# Redesigning a minibinder against a PWWP domain protein

The target was a PWWP domain-containing protein from Pancrustacea, and the starting design was a helical minibinder of 75 residues. All structures here were computed, and every effect on binding was likewise calculated rather than measured.

Target sequence: MTEGYKLGDLVWAKMKGFSPWPGRVSIPTPELKHPKKGMSVQCIYFFGTNNYAWIEEHNIKPYQEHKEQLIKSSKSAAFKEACNQIEDYIVHPEVR

Starting design: NEEEIEEEEEEARQAVVKFADYLRERGREEQAERLERRFRRLYRAARRAGDKAAFIRFFLAIFQLHAQIQNEIEQ

Structure prediction before any mutation:
């Protein structure tokens, strides 16, 4: 039995052309249409960019386990801000 | 600084090239053209403003556009 992702799990998620990006597993918004049947996807909220996308599970990795390597994936200011946001989120557990 | 602006620009440009190629391989010419047209418009606006904040907004807009198009083609 493999472990699945659960709502609220913190992750790195890969979109084509971009570095793996910090996000969390989320419930899809009504505007976000479900992908085709049979796909193993999760709805990911992306920190920094403040948007959602369906990401195939093989393009997702657990956040803490891979942080040391992946937090250095990009020098861009946008990536650094996204990393700052997820780190702030971890320290300030969600009470909203 | 100049190096961070260059990284923002380069990452976004490479992402657009890769995704546009992917879209065309899947017969999504109209979406690939929309992506490239939006990239050029956003890039020119960022260059005209010239500051770090403008290039950050540019990168964010490209990221969001990629996600939007990806979600559209997964229907």
């Amino acid at each position: 039995m493999t472990e699945g992702y659960k709502l609220g799990d913190l992750v790195w998620a890969k979109m084509k052309g971009f570095s793996p990006w910090p996000g969390r597993v989320s419930i899809p918004t009504p505007e976000l249409k479900h992908p085709k049947k049979g796909m193993s996807v999760q709805c990911i909220y992306f920190f920094g960019t403040n948007n959602y996308a369906w990401i195939e599970e093989h393009n997702i990795k657990p956040y803490q386990e891979h942080k040391e390597q992946l937090i250095k994936s990009s020098k861009s200011a946008a990536f650094k801000e996204a990393c700052n946001q997820i780190e702030d989120y971890i320290v300030h557990p969600e009470v909203r | 600084n100049e190096e961070e602006i260059e990284e923002e620009e380069e990452e976004a440009r490479q992402a657009v090239v890769k995704f546009a190629d992917y879209l065309r391989e899947r017969g999504r010419e109209e979406q690939a053209e929309r992506l490239e047209r939006r990239f050029r418009r956003l890039y020119r606006a960022a260059r005209r403003a010239g500051d770090k904040a403008a290039f950050i907004r540019f990168f964010l807009a490209i990221f969001q556009l990629h996600a939007q198009i990806q979600n559209e083609i997964e229907q």

The binder met the target with its first and third helices. On helix 1, E4, E7, E8 and E11 lay along the target stretch from S74 to K80, while A15, K18, F19 and Y22 faced the target's K16–F18 loop. On helix 3, F59 touched target F18, W21 and A78, and F63 sat among target M15, F18, W21, F46, T49 and N51. The binder's C-terminal end reached target W54 and the L32–K36 loop.

Each design was compared with the parent sequence, meaning the best one found up to that point.

## 1. E8->G

The replacement E8->G was predicted to improve binding. In helix 1, E8 had packed against target S76 and A77 and hydrogen-bonded to the backbone of A77 and A78, whereas glycine only grazed S76. Nearby, however, binder E4 gained a backbone hydrogen bond with target A77 and packing against A77 and K80. Removing the side chain may have let the helix settle closer to the target. G8 was carried forward.

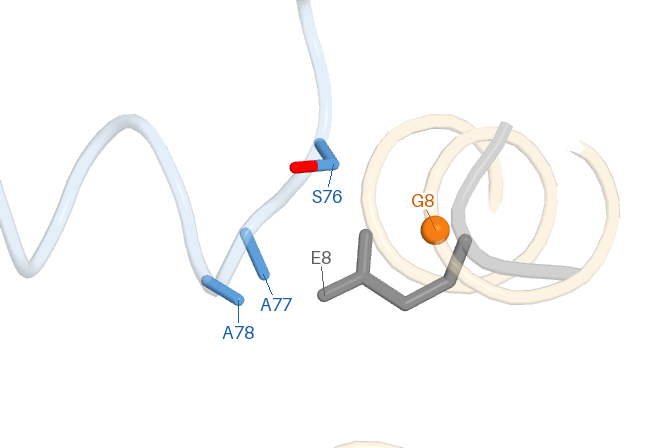
E8->G beside target S76, A77 and A78, with the old side chain in gray, the new residue in orange and target residues in blue. Dashes in these pictures mark polar contacts in a single prediction; the text follows the consensus of the predictions, so the two can differ.

## 2. Q64->R

With Q64->R, the design ranked better. At this helix 3 position, glutamine and arginine both hydrogen-bonded to the backbone of target T49 and packed against N51, so the contacts did not explain the gain. R64 joined the parent sequence.

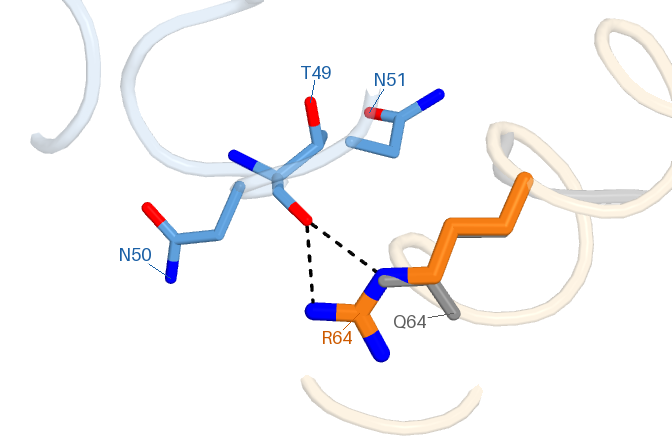
Q64->R with target T49, N50 and N51.

## 3. E4->A/E7->N/E11->Y/F19->Y

The combination E4->A/E7->N/E11->Y/F19->Y ranked far worse, and no reliable binding pose emerged. In the parent, E4 had formed a salt bridge with target K80, E7 had rested on K75 and S76, E11 had hydrogen-bonded to S19 and S74, and F19 had lain against K16. A carboxylate suits serine hydroxyls, and a bulky tyrosine may have fitted poorly in place of E11. With so much of helix 1 changed, though, no single cause could be identified.

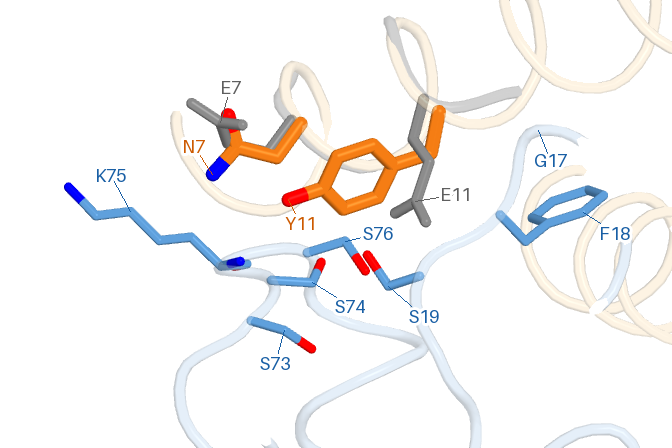
E11->Y and E7->N, overlaid on the parent's pose, near target F18, S19, S74, K75 and S76.

## 4. K18->L

K18->L left predicted binding about the same. The helix 1 lysine had packed against target G17, which the shorter leucine scarcely reached. That contact apparently contributed little, and K18 stayed.

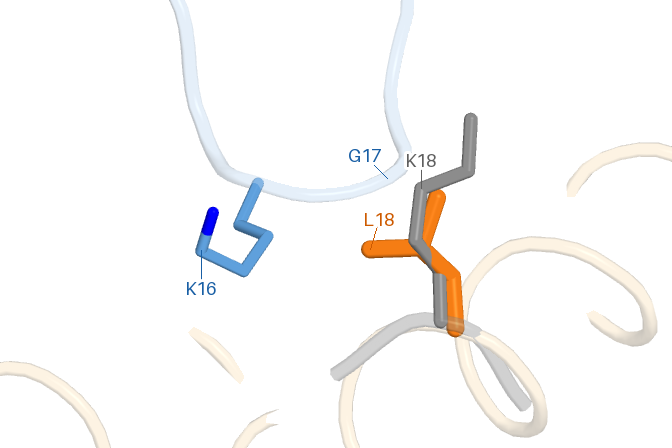
K18->L next to target K16 and G17.

## 5. F63->Y/Q75->E

F63->Y/Q75->E was expected to be a much weaker binder, and it could not be placed on the target with confidence. Binder F63 had occupied the largely hydrophobic pocket lined by target M15, F18, W21 and F46, while the terminal Q75 had packed against target K33 and hydrogen-bonded to its backbone. Tyrosine adds a hydroxyl that needs both room and a polar partner, which the pocket may not have offered. The two replacements were not tested separately.

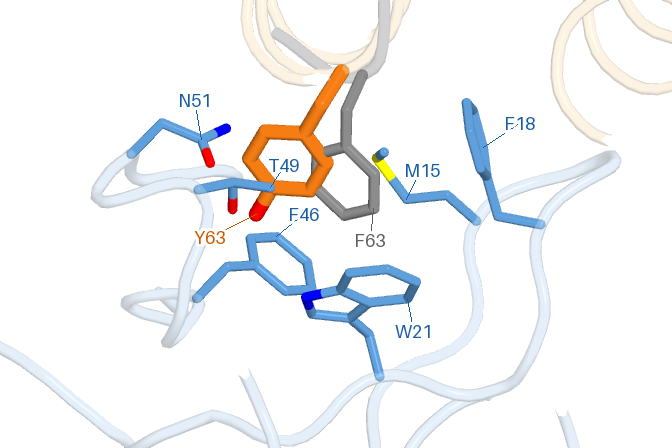
F63->Y, superimposed on the parent's pose, among target M15, F18, W21, F46, T49 and N51.

## 6. E7->Q/A15->T/F59->Y/R64->Q

E7->Q/A15->T/F59->Y/R64->Q was predicted to impair binding severely. The local changes were modest: Q7 kept target K75 but lost S76, T15 still met G17 and F18, Y59 added S76 to the phenylalanine's contacts, and Q64 kept those of arginine. Elsewhere, binder L60 reached target G48, but Q70 lost its hydrogen bond to target W54 and E74 lost its packing on M39.

Larger, more polar residues at 15 and 59 may have shifted the binder, and the design also undid the earlier gain at 64. The share of each was unknown.

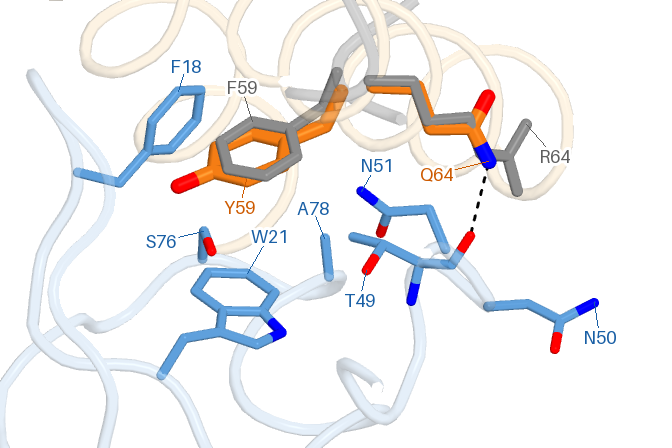
F59->Y and R64->Q with target F18, W21, T49, N51, S76 and A78.

## 7. E11->F/Y22->W/I62->Y/H66->L

The design carrying E11->F/Y22->W/I62->Y/H66->L ranked far below the parent and had no dependable pose. Binder Y22 had leaned on target K16, while E11 and H66 had packed against F18 and I62 had brushed it. Larger rings may have crowded this loop, and phenylalanine could not reproduce the side-chain hydrogen bonds of E11. Both designs with an aromatic at 11 fared badly, although both contained other replacements.

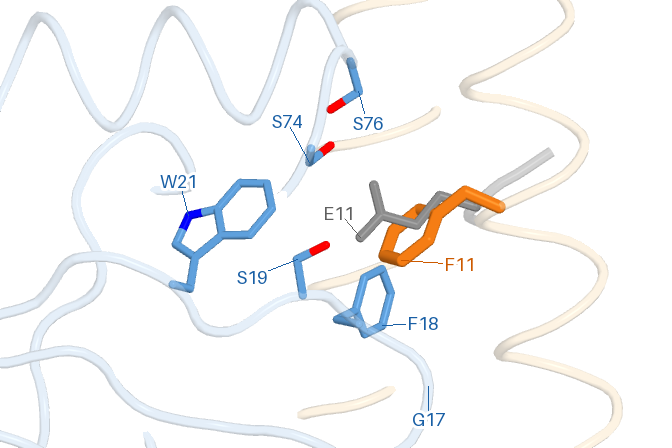
E11->F, laid over the parent's pose, near target G17, F18, S19, W21, S74 and S76.

## 8. A15->W/F19->W

A15->W/F19->W was predicted to impair binding greatly, leaving the pose uncertain. On helix 1, A15 had sat against target G17 and F18, and F19 against K16. An alanine that already touches the target suggests little spare room, so tryptophan at 15 was a plausible source of crowding, though the one at 19 could also have contributed.

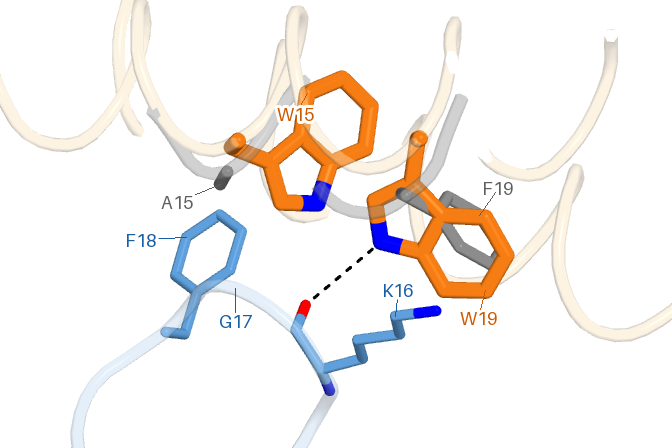
A15->W and F19->W beside target K16, G17 and F18.

## 9. E7->D/F63->H

A far weaker binder was expected from E7->D/F63->H. The shorter D7 lost target S76 and only skimmed K75. H63 retained the phenylalanine's contacts apart from target N51, but it placed a smaller, polar ring among hydrophobic side chains. Similar contacts can hide a poorer chemical match, and that may have happened here, alongside the loss at 7.

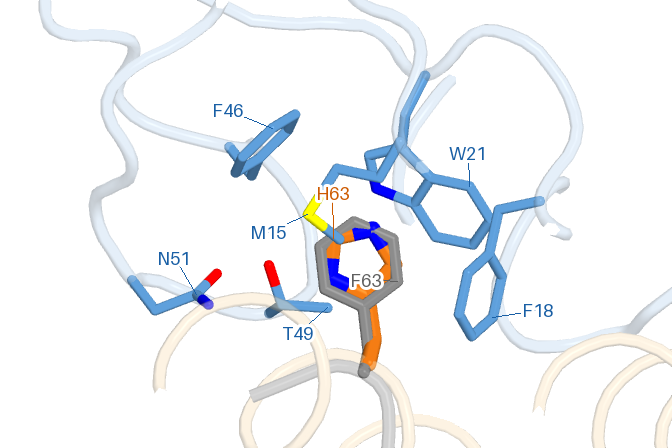
F63->H surrounded by target M15, F18, W21, F46, T49 and N51.

## 10. F59->W/I62->Y/F63->V/Q70->M

F59->W/I62->Y/F63->V/Q70->M ranked much worse and gave no trustworthy pose. In the parent's helix 3, F59 and F63 had both packed against target F18 and W21, I62 had lain at the edge of F18, and Q70 had hydrogen-bonded to the W54 backbone. Valine would probably underfill the pocket, while larger residues at 59 and 62 might obstruct its rim. These effects could not be separated.

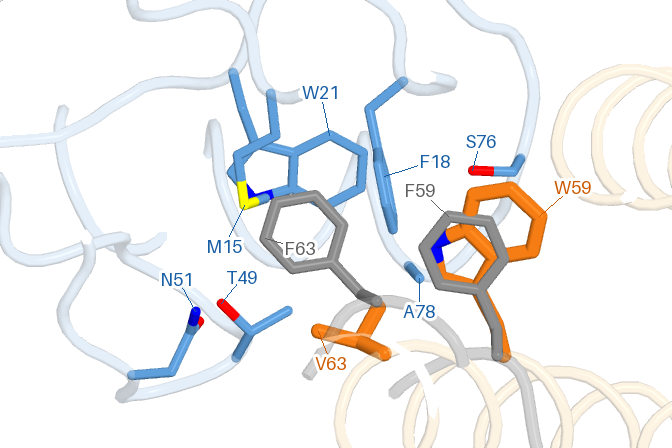
F63->V and F59->W with target M15, F18, W21, T49, N51 and A78.

## 11. L60->I

For L60->I, the ranking was essentially unchanged. Both helix 3 side chains packed against target T49, as might be expected of hydrophobic residues of equal size. Binder N71 gained a hydrogen bond to the target's W54 backbone without evident benefit, and the parent was retained.

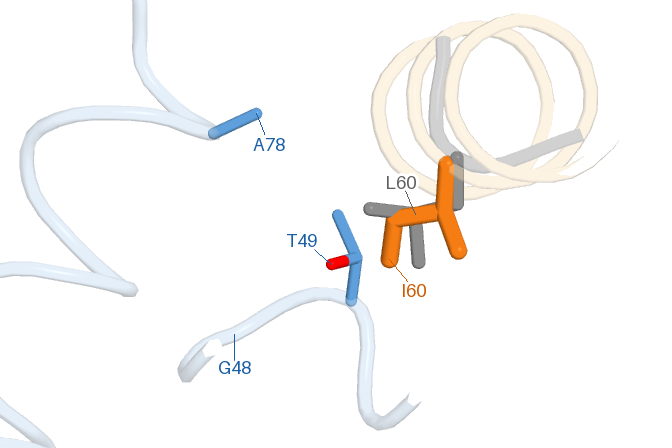
L60->I near target G48, T49 and A78.

## 12. E4->A/Q70->M

E4->A/Q70->M was expected to bind about as well as the parent. A4 lost the salt bridge and packing with target K80 but kept its backbone hydrogen bond and packing with A77. M70 exchanged the hydrogen bond to target W54 for packing against K16. Either both lost polar contacts were dispensable or a gain offset a loss. Neither replacement was kept.

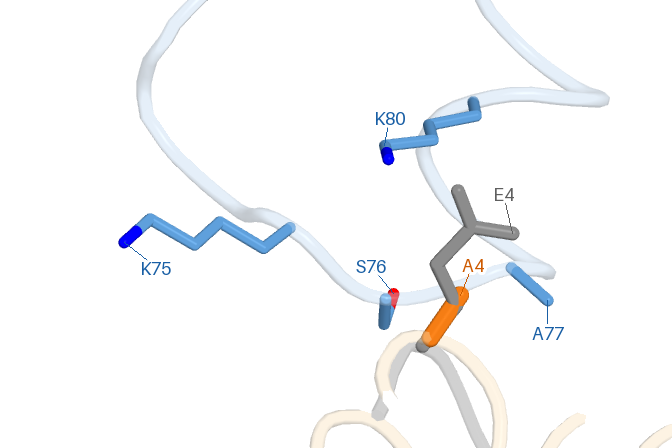
E4->A alongside target K75, S76, A77 and K80.

## 13. L60->I/Q70->L

L60->I/Q70->L ranked better than the parent. I60 again rested on target T49, while L70 gave up the hydrogen bond to W54 and packed against M15. Because L60->I alone had been neutral in the same parent, the gain most likely came from L70. Leucine may have extended the hydrophobic cover over target M15, a contact that methionine at 70 had not made. Both replacements were carried forward.

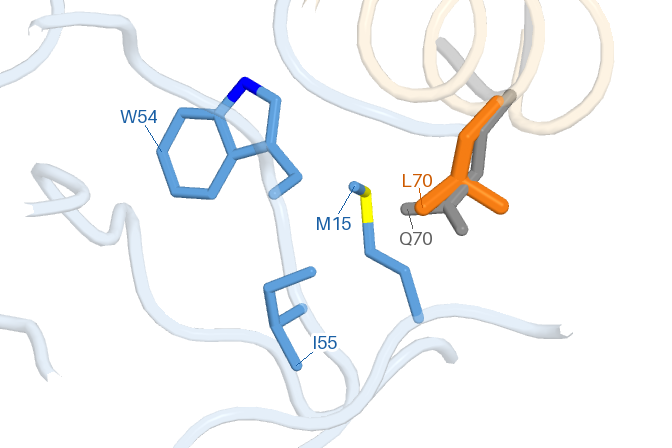
Q70->L with target M15, W54 and I55.

## 14. E7->I/H66->N/N71->Q/E74->M

E7->I/H66->N/N71->Q/E74->M was predicted to be a stronger binder. I7 kept the packing on target K75 and S76. On helix 3, N66 stayed against target F18 and added a hydrogen bond to the K16 backbone. Where N71 had touched only target L32, the longer Q71 also reached A53 and W54 and hydrogen-bonded to the W54 backbone. M74 added packing on target W54 while keeping P35, M39 and the backbone hydrogen bond with K36.

Binder E11 meanwhile lost its contacts with target F18 and S19. Fuller coverage of W54 and the new hydrogen bonds may have outweighed this, but no replacement could be credited individually. All four entered the parent sequence.

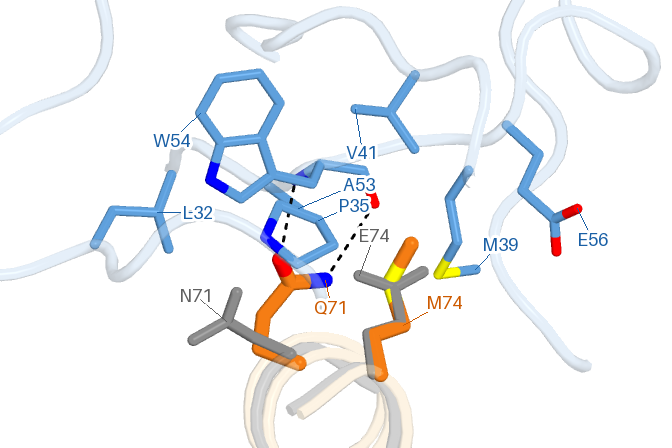
E74->M and N71->Q near target L32, P35, M39, A53 and W54.

## 15. I5->L

I5->L made no appreciable difference to predicted binding. Near the start of helix 1, leucine packed against target A77, which isoleucine had only brushed, and binder Q75 gained packing on target K33. These peripheral contacts seemed to add little, so I5 remained.

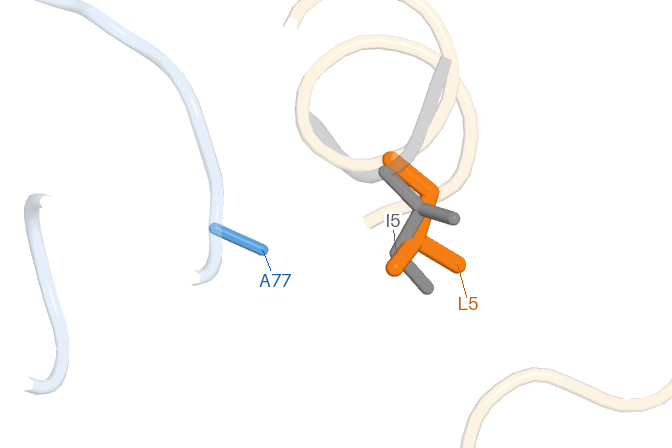
I5->L beside target A77.

## 16. R64->E

R64->E ranked about level with the parent. Glutamate kept the packing against target N51 but lost the hydrogen bond to the T49 backbone. Since reversing the charge was tolerated, positive charge alone was an unlikely explanation for arginine's earlier advantage over glutamine. R64 was retained.

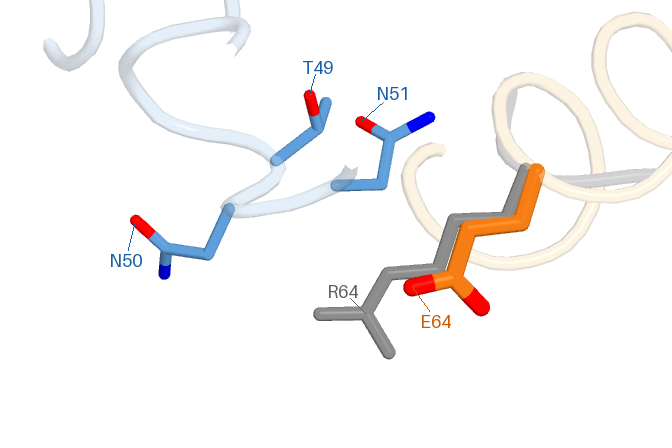
R64->E next to target T49, N50 and N51.

## The resulting design and what the target favors

The best design overall was design 14, which carried E7->I/E8->G/L60->I/Q64->R/H66->N/Q70->L/N71->Q/E74->M. It ranked far better than the starting design, and its interface was predicted with confidence.

Final sequence: NEEEIEIGEEEARQAVVKFADYLRERGREEQAERLERRFRRLYRAARRAGDKAAFIRFFIAIFRLNAQILQEIMQ

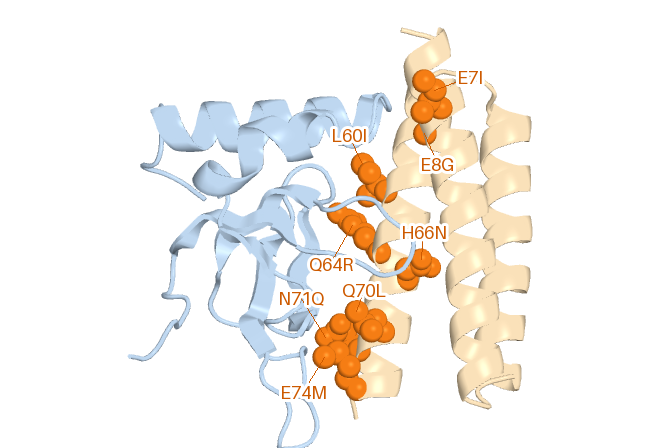
The final complex, with the target in pale blue, the binder in pale orange and side chains that differ from the start as orange spheres.

The predictions favored a hydrophobic center, with binder F63 in the pocket formed by target M15, F18, W21 and F46, F59 beside it, and leucine at 70 covering target M15. Around it, they favored a group of replacements that included N66 and Q71, which hydrogen-bonded to the backbone of target K16 and W54, and M74, which packed against target P35, M39 and W54. Arginine did better than glutamine at 64, although glutamate later served about as well.

On helix 1, the predictions favored glycine at 8 near target S76. The best design also kept a small alanine at 15 and a glutamate at 11 bonded to target S74 and S76. Binder positions 5, 18 and 60 tolerated the aliphatic replacements tried.

The changes to avoid were polar or smaller residues at 63, larger rings at 59, added bulk at 15 and aromatics at 11. Each appeared only in combination with other replacements, so these were warnings from the predictions rather than isolated effects.